Mutating an antibody Fv against CutA

The target was the divalent-cation tolerance protein CutA, from the Bacteroidota/Chlorobiota group: MEKNQDLQIVFVTTNHYENASMMARNIISEQLAACCSVVPNVTSFYNWEEKLIENNEYMMIIKTTAEKLNDLENRIQQLHEYEIPEIIAIPASSVSLSYLNWMNRVLPSNDNNL

The starting Fv, numbered sequentially along VH and along VL: VH: DVQLQESGPSLVKPSQTLSLTCSVTGDSVTRQKWSWIRKFPGNRLEYMGYVQSSRNNVYNPSLKSRISITRDTSKNQYYLDLNSVTTEDTATYYCANFMGYYWGQGTLVTVSA VL: DIVLTQSPATLSVTPGNSVSLSCRASQSVNMNVHWYQQKSHESPRLLIKYANTLSSGIPSRFSGSGSGTDFTLSINSVETEDFGMYFCQQLYSPVHTFGGGTKLEIK

Predicted starting complex, target first:
Amino acid sequence: MEKNQDLQIVFVTTNHYENASMMARNIISEQLAACCSVVPNVTSFYNWEEKLIENNEYMMIIKTTAEKLNDLENRIQQLHEYEIPEIIAIPASSVSLSYLNWMNRVLPSNDNNL
Amino acid sequence: DVQLQESGPSLVKPSQTLSLTCSVTGDSVTRQKWSWIRKFPGNRLEYMGYVQSSRNNVYNPSLKSRISITRDTSKNQYYLDLNSVTTEDTATYYCANFMGYYWGQGTLVTVSA
Amino acid sequence: DIVLTQSPATLSVTPGNSVSLSCRASQSVNMNVHWYQQKSHESPRLLIKYANTLSSGIPSRFSGSGSGTDFTLSINSVETEDFGMYFCQQLYSPVHTFGGGTKLEIK
């Protein structure tokens, strides 16, 4: 396992598979993320306007780099139907070397354009 | 379920402001992005824009500074204001959610002297 | 602006036959295309989401395909209630745009 300085895991929820799939296709093709997994059957509980809401949703698990985070968020906000979508990033502490090499190949740094 | 209904005048004089209301039931006007779309005579659809609170509204550049879309959370409504109208603004106006799942039944607005 | 060009402008078909309607985008919109049906005096009705996903309550004789710039709405075995206008919409850019429409009419 390699200590990671740059890998970010981003969680986004949405209400339909096709919305998650659409956002995934856009962010991958636009090189804002290296990988996006979609987890079905997520039950979300939250308060909205003082009412407890229970929603069945889809969770996107997005793998990207810190340099891409702001552009990724802006793009998800443009595409997402929710006024306030859940978008949360956490850093990965370590990553396998082969996966890191793959990520760097498919998602090159903007400075290097490789 | 979610329902949208347009209301407002059916006749507006040139140079005046066209003002329409969309009443939303079955969802909060604060949970989604909400749009206005119009259909001209001849069946051409034009996306006018949508309202949101945490970011700037998105407007069709062809409408530039003439358009304003606002909302009132206490009434669960959102609004269209289109300034300085001409006869070319005669159309059926629809409110719809951002993704196009829900549409109002539409209201014809005629701009005529 | 992303321009959507629909063809043909009018399509005449005998009920029971199958048809395909075309929507071409001026630049890639990935799969961010919706298809709508609009009959006289009605609001648009969402048929297909994101190029290929059938909207809830829409008959399975409708289907969509395509990505990038070329998109197709297919209707297998057209029924008399299917006649009317069909529009594509791109949702790729912040300002959405619609195609000019295809009128589906009885032959």

All structures and effects were computed by comparing predicted interfaces, and none was measured.

1. We began with VH R55→Y and VH Y101→F, a variant predicted to lose affinity for the target. In CDR-H2, VH R55 had hydrogen-bonded to target N74 and lain against Q77, whereas tyrosine only grazed the surface. In CDR-H3, phenylalanine still touched target H16 but lacked the hydroxyl that had bonded to N19. VH F98 also slipped off target E81. Any of these losses could have mattered, and the starting design remained our template.

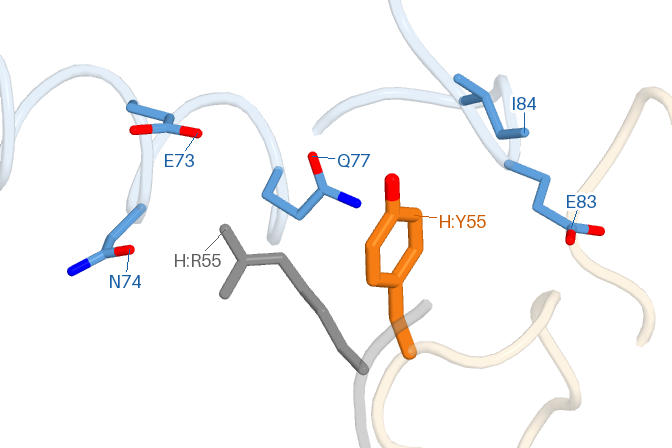
VH R55→Y near target N74, Q77 and E83, with the old side chain in gray, the new one in orange and target residues in blue. Only one of the repeated predictions is pictured each time, with dashes for its possible hydrogen bonds; some don't hold up in repeat predictions, and the text doesn't count them.

2. The combination of VH T30→I, VH Y101→N, VL K49→H and VL Y50→D was a predicted loss for binding. Isoleucine in CDR-H1 touched target W48 but gave up threonine's hydrogen bonds to W48 and E49. The other mutations weakened the hold around target E18: VH N101 scarcely reached it, framework VL H49 lost lysine's salt bridge to it, and VL D50 retained only M22. New CDR-H3 contacts apparently could not compensate, so the template stood.

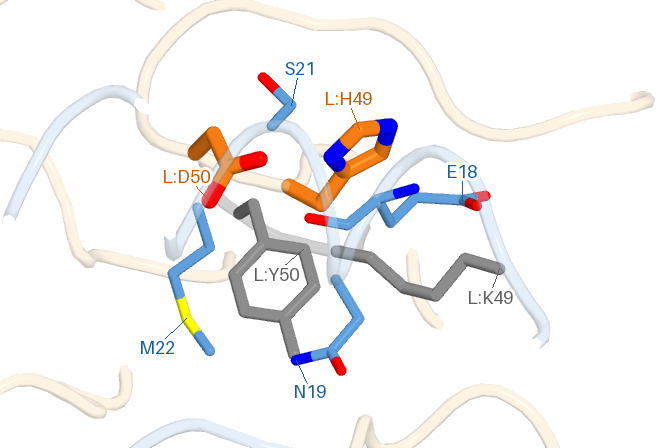
VL Y50→D and VL K49→H beside target E18, N19 and M22.

3. Versus the template, VH S54→G with VH F98→H was predicted to bind worse. The backbone of VH S54 had bonded to target E83, but glycine made no lasting contact, perhaps because it loosened CDR-H2. The smaller, more polar histidine left target E81, where phenylalanine had rested, and merely brushed Q78. We kept neither.

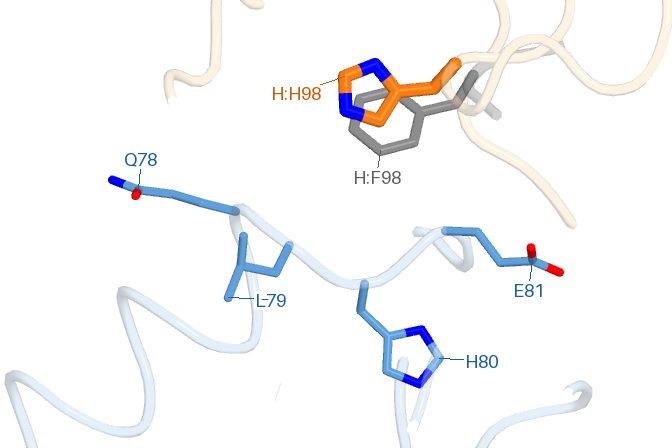
VH F98→H with target Q78, L79, H80 and E81.

4. With VL Y50→F and VL Y92→P, modelled engagement of the target waned. Phenylalanine in CDR-L2 stayed against target E18 and M22 but lost N19. In CDR-L3, VL Y92 had lain against target E30 and hydrogen-bonded to it, while its backbone bonded to R75. Proline preserved none of that, making it the likelier culprit, although the pair could not settle the question. The template was unchanged.

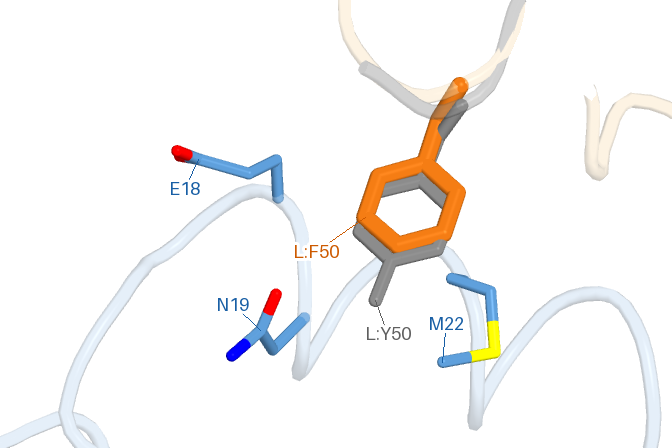
VL Y50→F against target E18, N19 and M22.

5. Were the binder to take on VH S53→L and VH R55→L, the expected result would be little change in binding. VH L53 kept the backbone bond to target E83 and exchanged serine's side-chain bond for packing against E83 and I84. VH L55 still covered target Q77, without the bond to N74. Nonpolar contact may have offset the polar losses, but a tie did not replace the template.

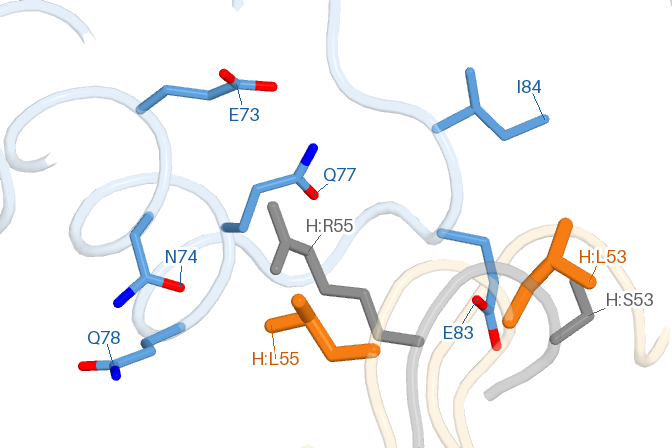
VH R55→L and VH S53→L near target N74, Q77, E83 and I84.

6. The variant carrying VL N30→L, Y50→R, Y92→G and P94→N was predicted to lose a great deal of affinity. The original residues had spanned target E18, N19, M22, N26, S29, E30, R75 and Q78, mostly on helices that formed the light chain's footing. The new complex could not be placed reliably, so we could neither read its contacts nor blame a particular mutation. We stayed with the template.

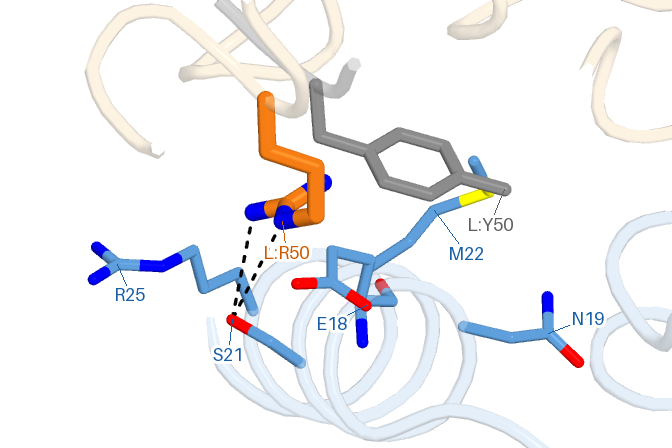
VL Y50→R with target E18, N19, M22 and R25.

7. VH T30→S together with VH M99→K was a predicted gain for binding. Serine retained the hydroxyl and its bonds to target W48 and E49. Lysine kept methionine's contact with target E81 and added a hydrogen bond to the backbone of L79, a plausible source of the gain, though it was not tested alone. Elsewhere, VH F98 picked up target H80, and VH S53 lost its side-chain bond to E83. This design became the template.

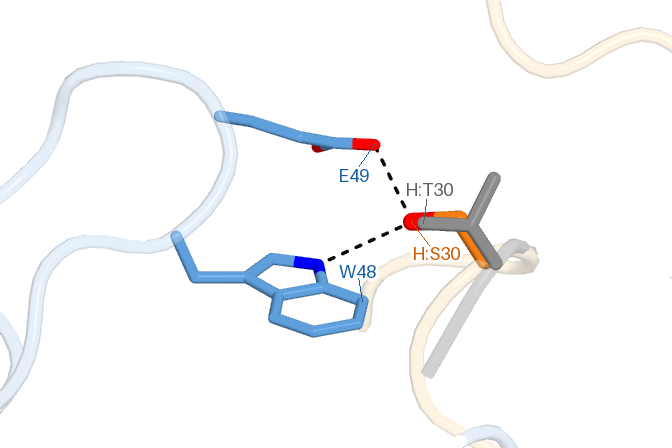
VH T30→S beside target W48 and E49.

8. Compared with that new template, VH S30→G plus VL Y92→K was predicted to bind far worse. Glycine had no hydroxyl to offer target W48 and E49. Lysine preserved the backbone bond to target R75 but lost tyrosine's hold on E30, despite its complementary charge. Anchors on both chains had gone at once, which probably explained the size of the drop. Both mutations were discarded.

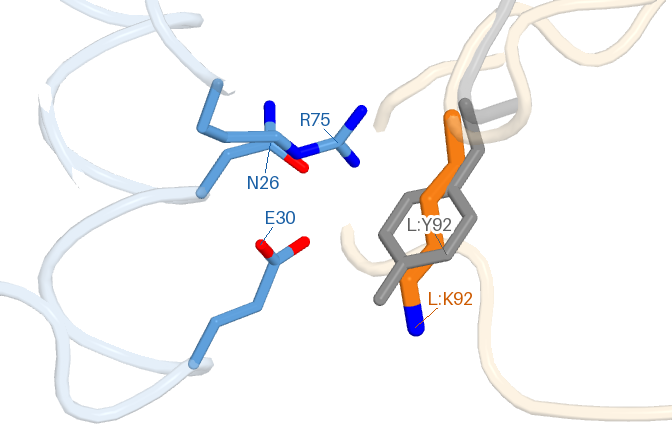
VL Y92→K near target N26, E30 and R75.

9. Predicted engagement declined with VH K99→R and VL P94→S. Arginine reproduced lysine's contacts with target L79 and E81. VL P94 had only skimmed target Q78 in this template, and serine made no stable contact. Such small differences did not explain the result, although proline may have helped shape CDR-L3. The template held.

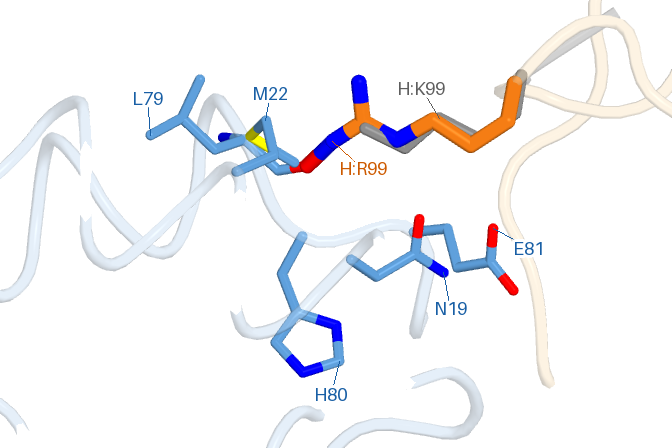
VH K99→R near target L79, H80 and E81.

10. If the binder adopted VH S53→H and VL Y50→F, predicted binding would stay about the same. VH position 53 bonded to target E83 through its backbone, which histidine could do too. VL F50 kept target E18 and M22 while giving up the bond to N19. That suggested the hydroxyl was dispensable, and pointed further toward VL Y92→P as the problem in round 4. We retained the template.

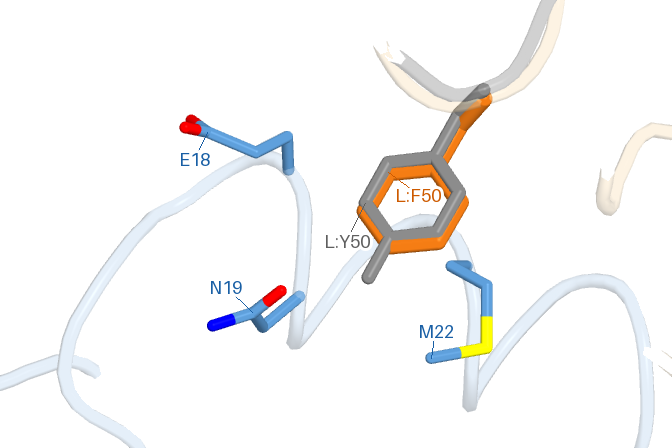
VL Y50→F alongside target E18, N19 and M22.

11. The VH R31→G and VH S54→E variant was predicted to lose affinity. In CDR-H1, arginine had hydrogen-bonded to target Y46 and rested on W48, while glycine offered only backbone bonds to E83. VH E54 lost serine's bonds to target E83, possibly through charge repulsion. VH Q52 gained contact with E83, but VH S28, S53 and R55 all lost contacts. Neither mutation went forward.

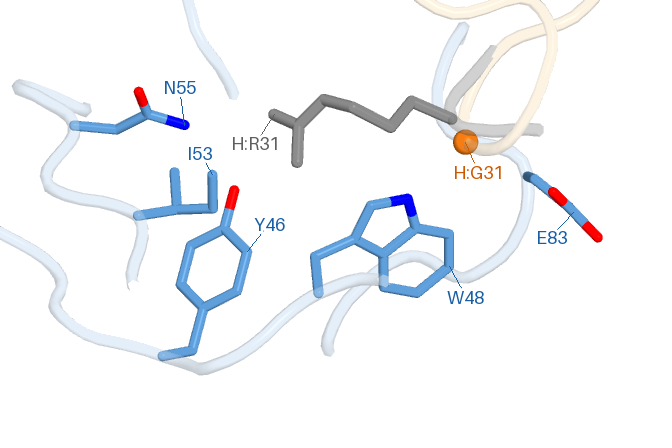
VH R31→G near target Y46, W48 and E83.

12. VH S30→K with VH R31→D was a large predicted loss for binding. Lysine formed a salt bridge with target E49 in place of serine's bonds to W48 and E49. Aspartate still touched W48, but lost Y46 and put negative charge close to target E49 and E83. That repulsion probably contributed, along with contacts lost by VH S28, VH F98 and VL Y50. The template stayed.

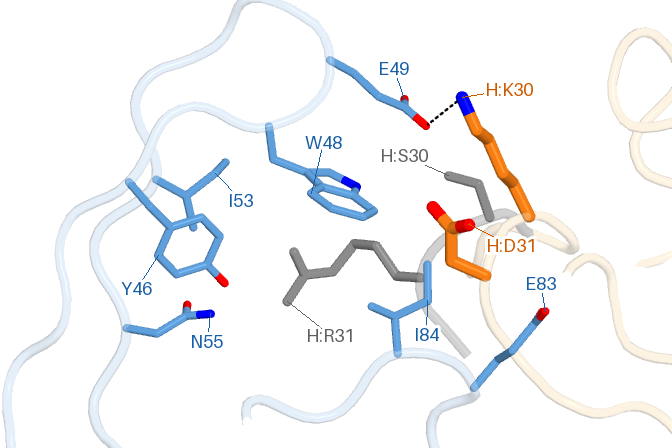
VH R31→D and VH S30→K among target Y46, W48, E49 and E83.

13. Against the template, VL N32→D with VL S55→E was predicted to bind better. Aspartate in CDR-L1 bonded to target N26 as asparagine had, and VL position 55 made no persistent contact before or after. The only addition was VL Y50 settling against target N19. The contacts therefore offered little explanation, though longer-range electrostatics might have played a part. We carried both mutations into a new template.

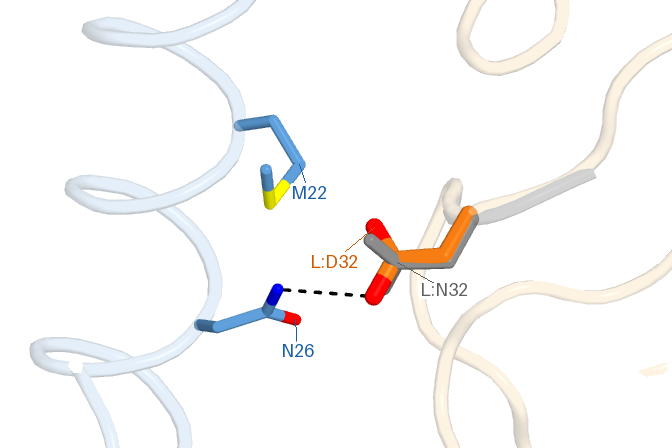
VL N32→D beside target M22 and N26.

14. With VH R31→V, VH Q32→R, VH R55→L and VL D32→Y, modelled engagement fell sharply. VH V31 and L55 preserved the template's contacts, and VH R32 gained a salt bridge to target E81. VL Y32 replaced the bond to target N26 with backbone bonds to M22 and M23 and packing on M22, N26 and L79. However, VL Y50 stopped packing against target N19, and VL Y92 against E30. The bulky tyrosine may have displaced its neighbours, but the contacts left so large a drop mostly unexplained. We kept the template.

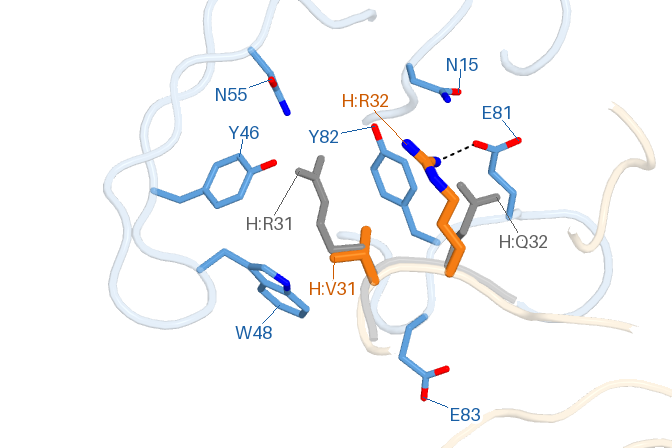
VH R31→V and VH Q32→R near target W48, E81, Y82 and E83.

15. Were the binder to acquire VH S28→N, Q32→F, S54→R and Y101→W, we would expect an improvement in binding. Asparagine maintained the bond to target E49. Phenylalanine lay against target E81 and Y82, which glutamine had hardly reached. Arginine kept the backbone bond to target E83 and traded serine's side-chain bond for packing along E83 and I84. Tryptophan covered target H16 and N19, where tyrosine by now made only glancing contact, although VL Y50 packed less against N19. Larger side chains seemed to fill unused space, and all four entered the template without any earning separate credit.

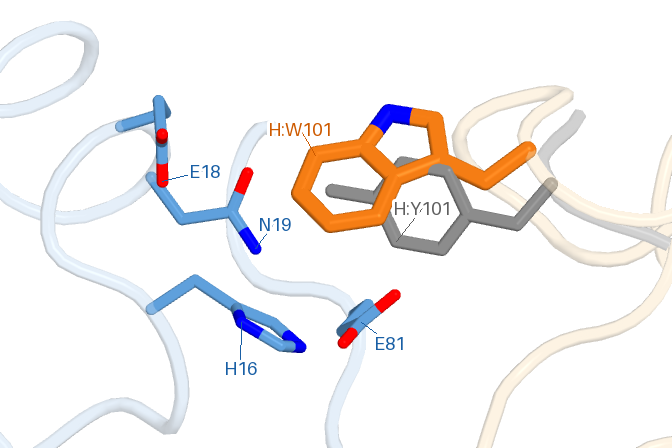
VH Y101→W near target H16, E18, N19 and E81.

16. The VH K99→Y and VL N30→T variant was predicted to keep roughly the template's affinity. Tyrosine preserved lysine's contacts with target L79 and E81, added a bond to the E81 backbone and reached N19 and M22. Threonine in CDR-L1 still bonded to target N26 but lost S29. Gain and loss may have cancelled, and the template was left as it was.

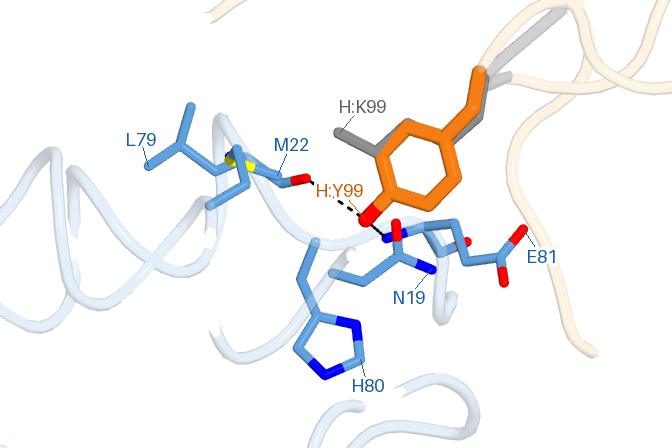
VH K99→Y among target N19, M22, L79 and E81.

The best design overall came from round 15. It carried VH S28→N, T30→S, Q32→F, S54→R, M99→K and Y101→W, with VL N32→D and S55→E. Its interface was modelled with confidence, and it was predicted to bind far better than the start.

Its sequence was: VH: DVQLQESGPSLVKPSQTLSLTCSVTGDNVSRFKWSWIRKFPGNRLEYMGYVQSRRNNVYNPSLKSRISITRDTSKNQYYLDLNSVTTEDTATYYCANFKGWYWGQGTLVTVSA VL: DIVLTQSPATLSVTPGNSVSLSCRASQSVNMDVHWYQQKSHESPRLLIKYANTLESGIPSRFSGSGSGTDFTLSINSVETEDFGMYFCQQLYSPVHTFGGGTKLEIK

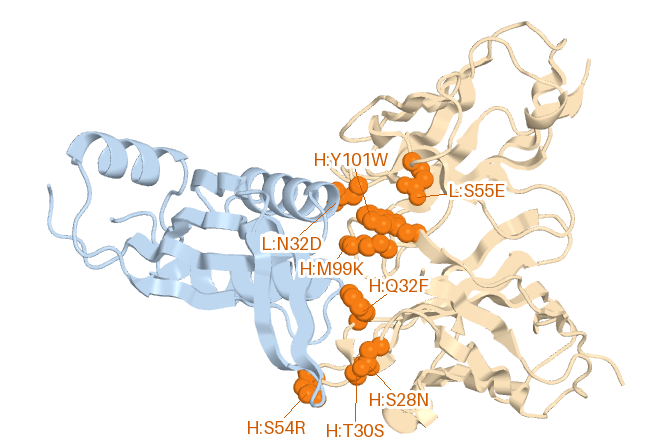
The whole final complex, with the target in pale blue, the binder in pale orange and side chains that differ from the start as orange spheres.

So what did CutA want from a binder? Mutations always came in groups, so these preferences are inferences. Around target Y46, W48 and E49, the predictions favored a small hydroxyl side chain at VH 30 and arginine at VH 31. Along target L79 to I84, they favored aromatic rings at VH 32 and 98, a long hydrogen-bond donor such as lysine or tyrosine at VH 99, and arginine at VH 54. VH K33 and the framework salt bridge from VH R71 to target E83 also held this stretch, but were never varied. VH 53 tolerated different side chains.

On the helical face, the predictions favored tryptophan at VH 101 against target H16 and N19, lysine at VL 49 opposite E18, and an aromatic ring at VL 50 over M22. They also favored small polar residues at VL 30 and 32 for target N26, and tyrosine at VL 92 for E30, with VL D32 and E55 helping as a pair. They argued against acidic residues near target E49 and E83, glycine at contacting positions, and bulk at VL 32. A new salt bridge was no guarantee of better predicted binding when established contacts were lost alongside it.